Q: The target is the ribosome maturation factor RimM from Chlorobium luteolum: MELWLTGIVLKPRGLKGEVKVKPVTDYPEKFLSRKSYWVGGSPGDAVPLAVKHASLAGGFAWLFLEGVDSREKAEALAGRQLFIEASEAEPRKDDRAWLHELEGMKVLGAGRKEVGVLKEVLSMPAHEVYEIISGGRSVLVPAIEEFVEEISLEGRYIHVPRFDEFL

The starting minibinder is: MKESLAASGEVRSPNGKVAIFAIIYAEDEDGNIEFDVFFRVTDDGEKSPYYARDIAATEEEMLELAREFIEEALQ

Predicted complex (target, then binder):
């Protein structure tokens, strides 16, 4: 069974177990209709939880999950991930990268020296922007050909030869 | 159009908020500067990220306008 990341559980809201979820998908509206998620720290330890209620607000999904009916139980889920089966994943849009495939990839700078790790891809009207953690700092790099020379999903790296200019 | 990096870094507000930003630009055929400001603000109720685009006659004006966009969000 192949599981794909679709969201990250954040802090709870309220006292009745509602969790805040950061969508990691090109189709965040699907959070309104999906009936269950695999929930865990990795695909290997994820367990299925049914969705009791879902809403979208402020760029986040807000979920009530089966068995998660108190703030304490919701707090225990913070930092865990939501997965769906690969067969349920929607096709990527033609002009967008697989955002979850890029997260965690190495960033190589001048001379292909490892300089950081991609934390998040920020979708914006003109360009995608990479948030990269380098030496404990967040750095924003526009994902354009002037700065991003190569993305290798096979090699799990992003080559940004001029990365030092952003420090 | 070939884009260049104008600036990247952090802006700190007296109220404790921090913006992490990058500014890129390109000159048009008339010598004006079209620029984009990308930034993320801490502790802003999850309203990040921000994007602004504008036109300036000089690099000095571009940086001033970009700073104004960022500082408005840091309020």
């Amino acid at each position: 069974m192949e599981l794909w990341l679709t969201g990250i559980v954040l802090k709870p809201r309220g006292l009745k177990g509602e969790v805040k979820v950061k969508p990691v998908t090109d189709y965040p509206e699907k959070f309104l209709s999906r009936k269950s998620y695999w929930v865990g720290g990795s695909p290997g330890d994820a367990v299925p939880l049914a969705v009791k209620h879902a809403s979208l607000a402020g760029g986040f999904a807000w979920l009530f999950l089966e068995g998660v009916d108190s703030r304490e139980k919701a707090e225990a889920l913070a930092g865990r991930q939501l997965f769906i089966e690969a067969s349920e994943a929607e096709p990527r849009k033609d002009d967008r990268a697989w955002l979850h495939e890029l997260e965690g990839m190495k960033v190589l700078g001048a001379g292909r020296k490892e300089v950081g790790v991609l934390k998040e891809v920020l979708s914006m009207p003109a360009h995608e922007v990479y948030e990269i953690i380098s030496g404990g700092r967040s750095v924003l790099v526009p994902a354009i050909e002037e700065f991003v020379e190569e993305i290798s999903l096979e090699g799990r790296y992003i080559h940004v030869p001029r990365f030092d200019e952003f420090l | 159009m070939k884009e260049s990096l104008a600036a990247s870094g952090e802006v700190r507000s007296p109220n404790g908020k921090v913006a992490i930003f990058a500014i890129i630009y390109a000159e048009d055929e008339d010598g004006n500067i079209e620029f984009d400001v990308f930034f993320r603000v801490t502790d802003d109720g999850e309203k990040s990220p921000y994007y602004a685009r504008d036109i300036a006659a000089t690099e000095e004006e571009m940086l001033e306008l970009a700073r104004e966009f960022i500082e408005e969000a840091l309020q």

A: All structures and binding effects here are computed and would need experiments to confirm them.

Q: The first step is L5F/A22H. On the binder's first two strands, L5 packs against target F147, E165 and F166, and A22 against target L140. What happens?

A: The variant ranks far worse, with no reliable pose. Both replacements are bulkier, so crowding is plausible, though either could be responsible.

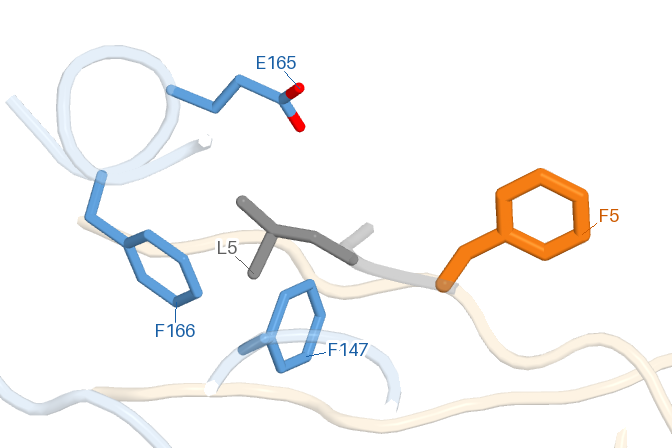
L5F overlaid on the earlier pose near target F147, E165 and F166, with the old side chain gray, the new orange and target residues blue. Here and below, any dashes link polar atoms that lie close in one sampled model; a bond that most other predictions lack is treated as absent in the text.

Q: What about Y50P, where the binder's fourth strand only grazes target M124?

A: It is predicted to bind more weakly. Proline still grazes M124, but the pose shifts, and target L140 trades contact with binder A22 for I20. Lacking a backbone NH, proline may disturb the strand.

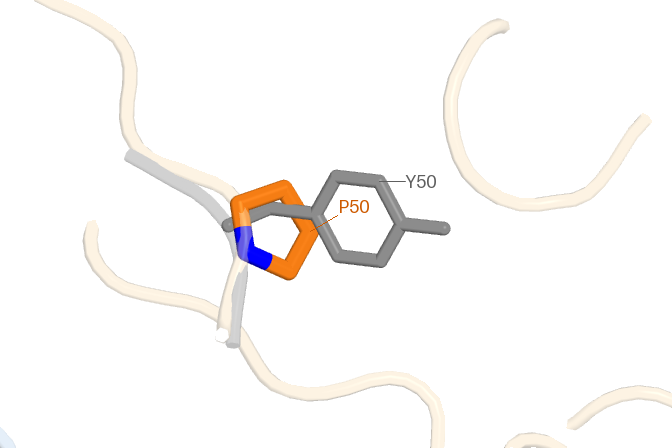
Y50P, with no target residue near enough to draw.

Q: Binder S8, on strand one, rests against target F166 and hydrogen-bonds to its backbone. How does S8I fare?

A: It is expected to reduce affinity sharply, and no dependable pose emerges. Isoleucine loses the hydroxyl and adds branched bulk, and either might matter.

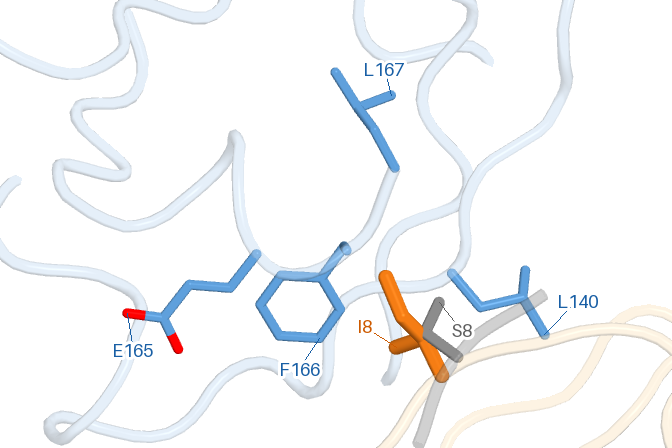
S8I overlaid on the earlier pose near target L140, E165 and F166.

Q: And S8N/Y50L, replacing that serine and the tyrosine beside target M124?

A: The pair underperforms in silico, leaving the pose uncertain. Asparagine can hydrogen-bond but may not fit serine's space; Y50L could also contribute.

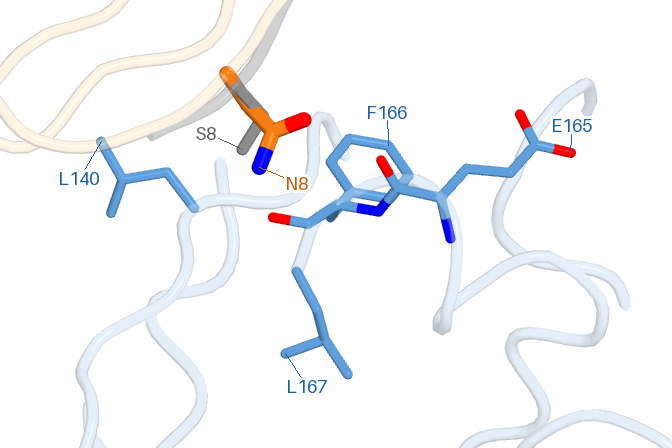
S8N overlaid on the earlier pose near target L140, E165 and F166.

Q: Binder Y51, on strand four, lies against target loop residues P125 and A126. What does Y51M do?

A: It ranks worse. Methionine only brushes target M124 and P125, and the pose moves. Binder I20 and A22 gain contacts, apparently too little to offset the lost hold on the loop.

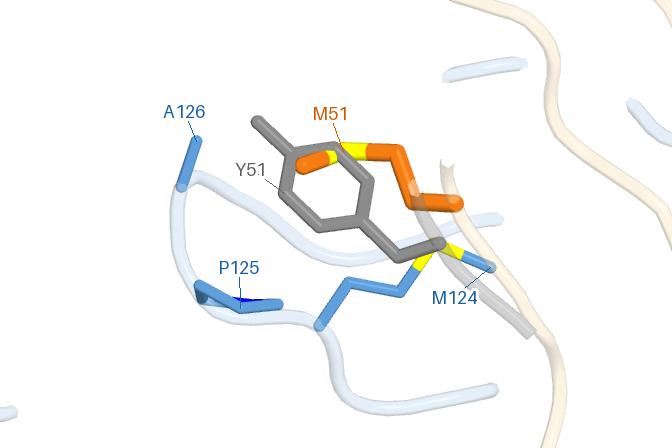
Y51M beside target M124, P125 and A126.

Q: Next is I20D/A22K, on strand two, where the old residues touch target S138 and L140, respectively.

A: This is predicted to diminish binding greatly, with no trustworthy pose. Charges probably suit the greasy surface around L140 poorly, though the two effects cannot be separated.

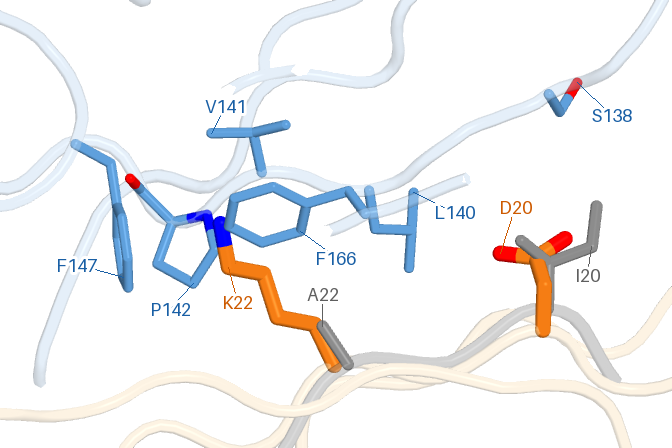
I20D/A22K overlaid on the earlier pose near target S138, L140 and F166.

Q: What if S8Y replaces the serine bonded to target F166?

A: It ranks far worse and cannot be placed confidently. Tyrosine has a hydroxyl, but on a ring probably too large for this spot.

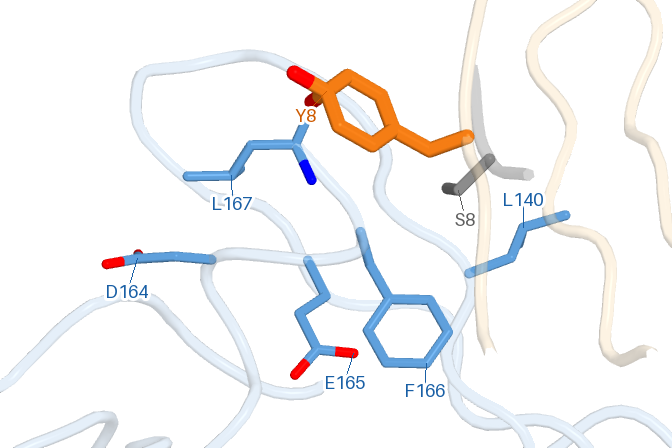
S8Y near target L140, E165 and F166.

Q: S8H/E46N changes the same serine, plus a strand-four glutamate without lasting target contact. The result?

A: It underperforms badly in silico, without a settled pose. Histidine's bulk is the likelier cause given the earlier serine substitutions, although E46N is not tested alone.

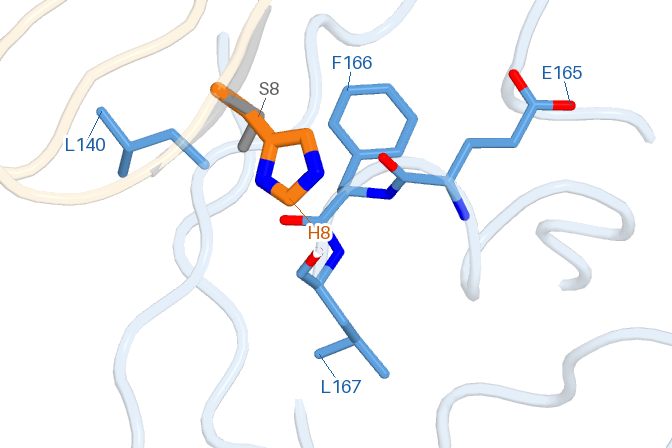
S8H overlaid on the earlier pose near target L140, E165 and F166.

Q: In I24L/Y51D, the strand-two isoleucine packs against target P142 and F147, and the tyrosine against P125 and A126. How does it compare?

A: It ranks about level, so the starting design remains the current lead. Leucine keeps both contacts. In a shifted pose, aspartate touches target M124 and P125 and hydrogen-bonds to the A126 backbone, perhaps compensating for the missing ring.

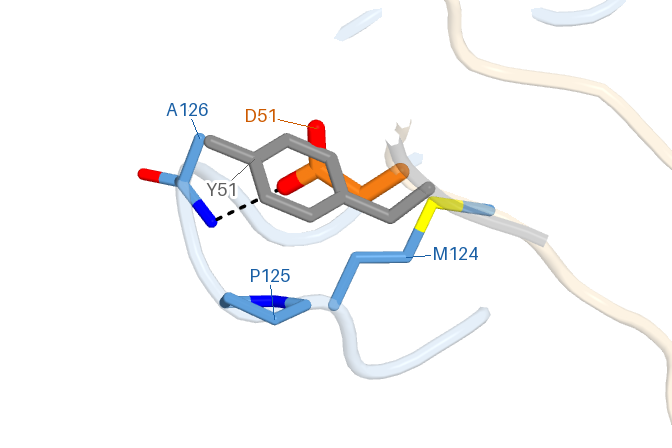
Y51D beside target M124, P125 and A126, with the old binder overlaid on the new pose.

Q: Binder F39, on strand three, makes only glancing contact with target L140. What comes of F39Q?

A: It is predicted to bind more tightly and becomes the current lead. Glutamine merely skims target M124 and L140. Binder I20 gains packing against target E131 and L140, while binder P49 loses L122. The benefit may be indirect; the contacts do not clearly explain it.

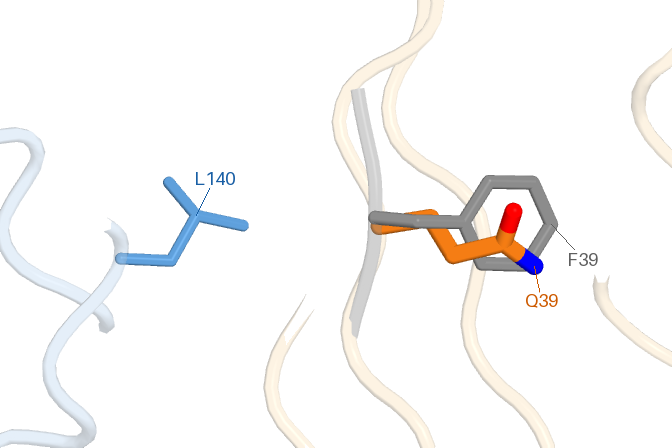
F39Q near target L140.

Q: Now M1K/I24W is added to that lead. The binder's terminal methionine grazes target E146, and I24 meets P142 and F147.

A: Affinity is expected to fall steeply, and no reliable pose is found. Tryptophan may overfill a site that accepted leucine, though M1K could share the blame.

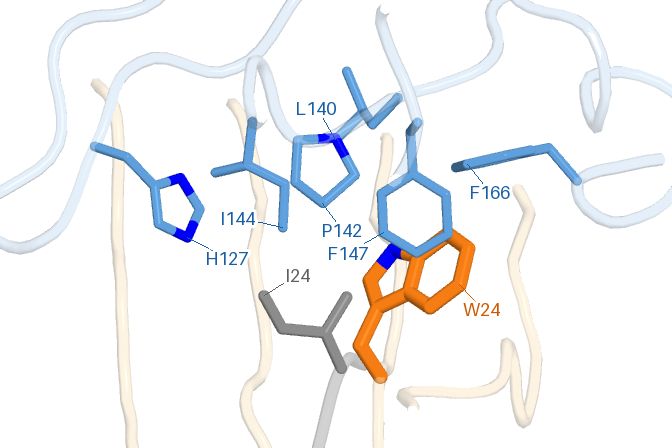
I24W among target P142, I144, F147 and F166.

Q: What about F38Y/P49N? On strand three, F38 contacts target M124, H127, V129 and P142; on strand four, P49 contacts M124.

A: Predicted binding is essentially unchanged, and the pair is not kept. Tyrosine hydrogen-bonds to H127 and retains the other packing, while asparagine still meets M124. The new bond may only repay the cost of shedding water.

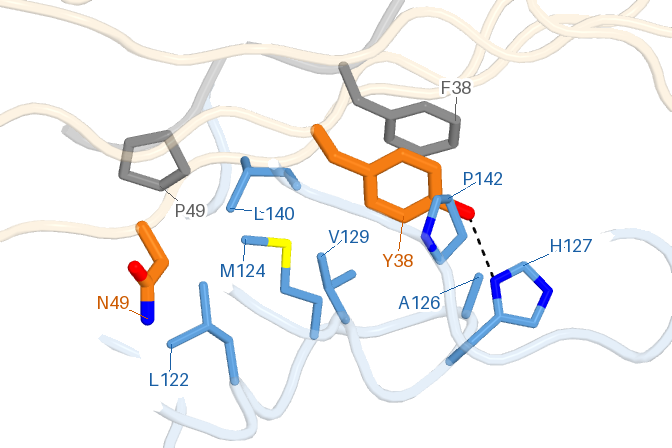
F38Y/P49N near target M124, H127, V129 and P142.

Q: K2E/S8M alters a binder loop lysine that brushes target E146, and the serine against F166. What follows?

A: It ranks far worse, with no credible pose. Even a flexible side chain may be too large at position 8, and the new glutamate might repel E146.

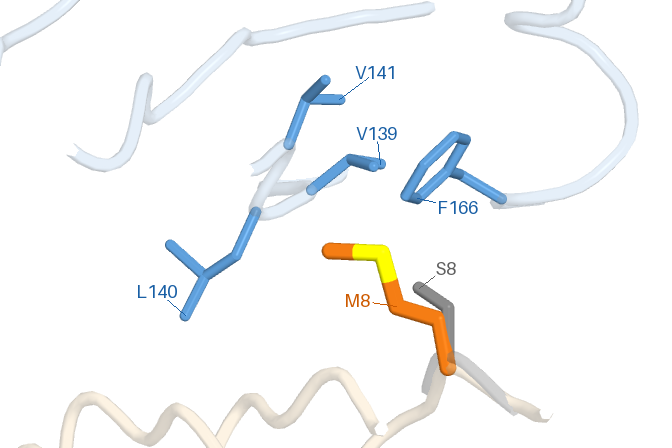
S8M overlaid on the earlier pose near target L140 and F166.

Q: And D36H, where the binder's third strand just reaches target A126?

A: It performs much like the current lead in silico and is set aside. Histidine stays peripheral, probably explaining the indifference. Binder E3 gains a hydrogen bond to target H127, while binder P49 loses M124.

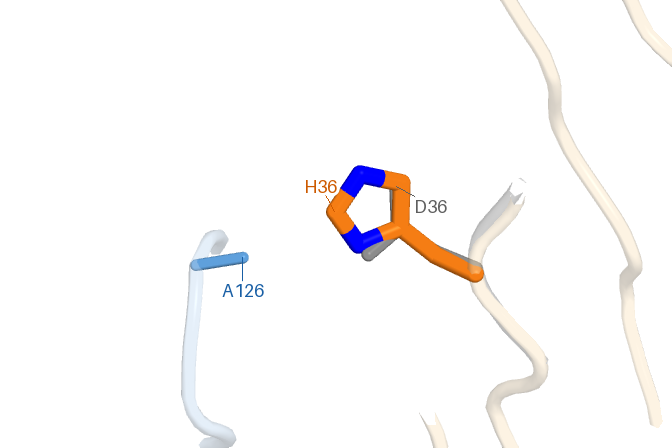
D36H near target A126.

Q: Consider E3Y/P49N. Binder loop residue E3 packs against target I144 and hydrogen-bonds through its backbone to E146; P49 touches M124.

A: This is expected to enhance affinity and becomes the current lead. Tyrosine keeps both interactions and adds packing against E146, while asparagine maintains the M124 contact. Replacing an acid near E146 with a ring plausibly helps, but neither substitution is tested alone.

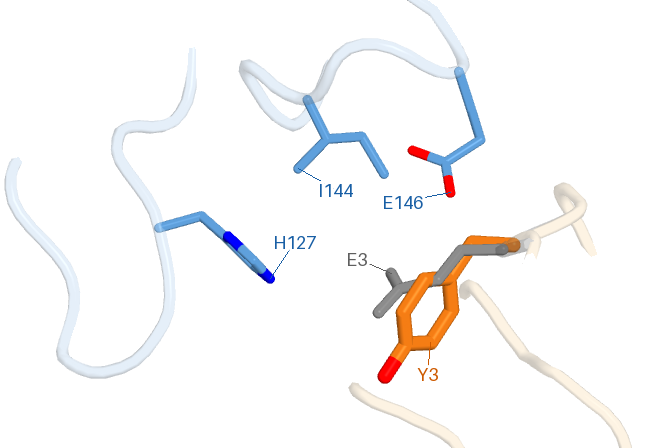
E3Y near target H127, I144 and E146.

Q: How does A22V/F38R fare? The alanine touches target L140, and the phenylalanine M124, H127, V129 and P142.

A: It ranks about the same and is not adopted. Valine additionally reaches P142 and F166. Arginine gives up P142 but hydrogen-bonds to H127 and to the backbones of P125 and H127. Binder Y3 loses its packing on E146, and Y51 on A126, so gains and losses may cancel.

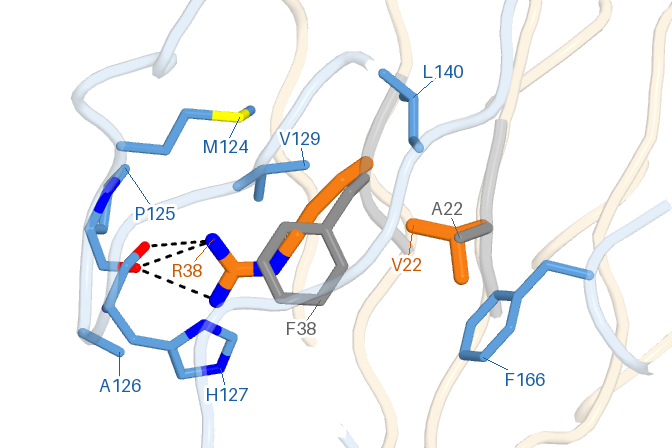
A22V/F38R near target P125, H127, L140 and F166.

Q: Which design is best overall?

A: The one carrying E3Y/F39Q/P49N, which ranks far better than the start and has a confidently predicted interface: MKYSLAASGEVRSPNGKVAIFAIIYAEDEDGNIEFDVFQRVTDDGEKSNYYARDIAATEEEMLELAREFIEEALQ

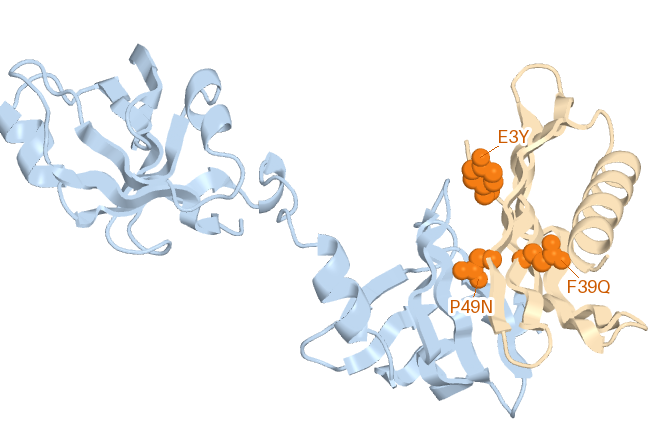
The final complex, with the target pale blue, the binder pale orange and the changed side chains as orange spheres.

Q: What does this target want from a binder?

A: The predictions favor modest nonpolar side chains at binder positions 5, 20, 22 and 24, covering target L140, P142, F147 and F166. They favor serine at 8, bonded to the F166 backbone; every variant with something larger there ranks lower.

Binder F38 covers target M124, H127, V129 and P142, with tyrosine or arginine tolerated in the pairs tried. Binder R40, never varied, forms salt bridges with target E120 and E131. Position 51 seems to need a ring or a hydrogen bond against the target's P125 and A126 loop. Glutamine is favored at 39, as is tyrosine at 3 together with asparagine at 49.

The predictions argue against proline at 50 and methionine at 51 and, less certainly because those substitutions come in pairs, against added bulk at 5, large rings at 22 or 24, and charges at 20 and 22.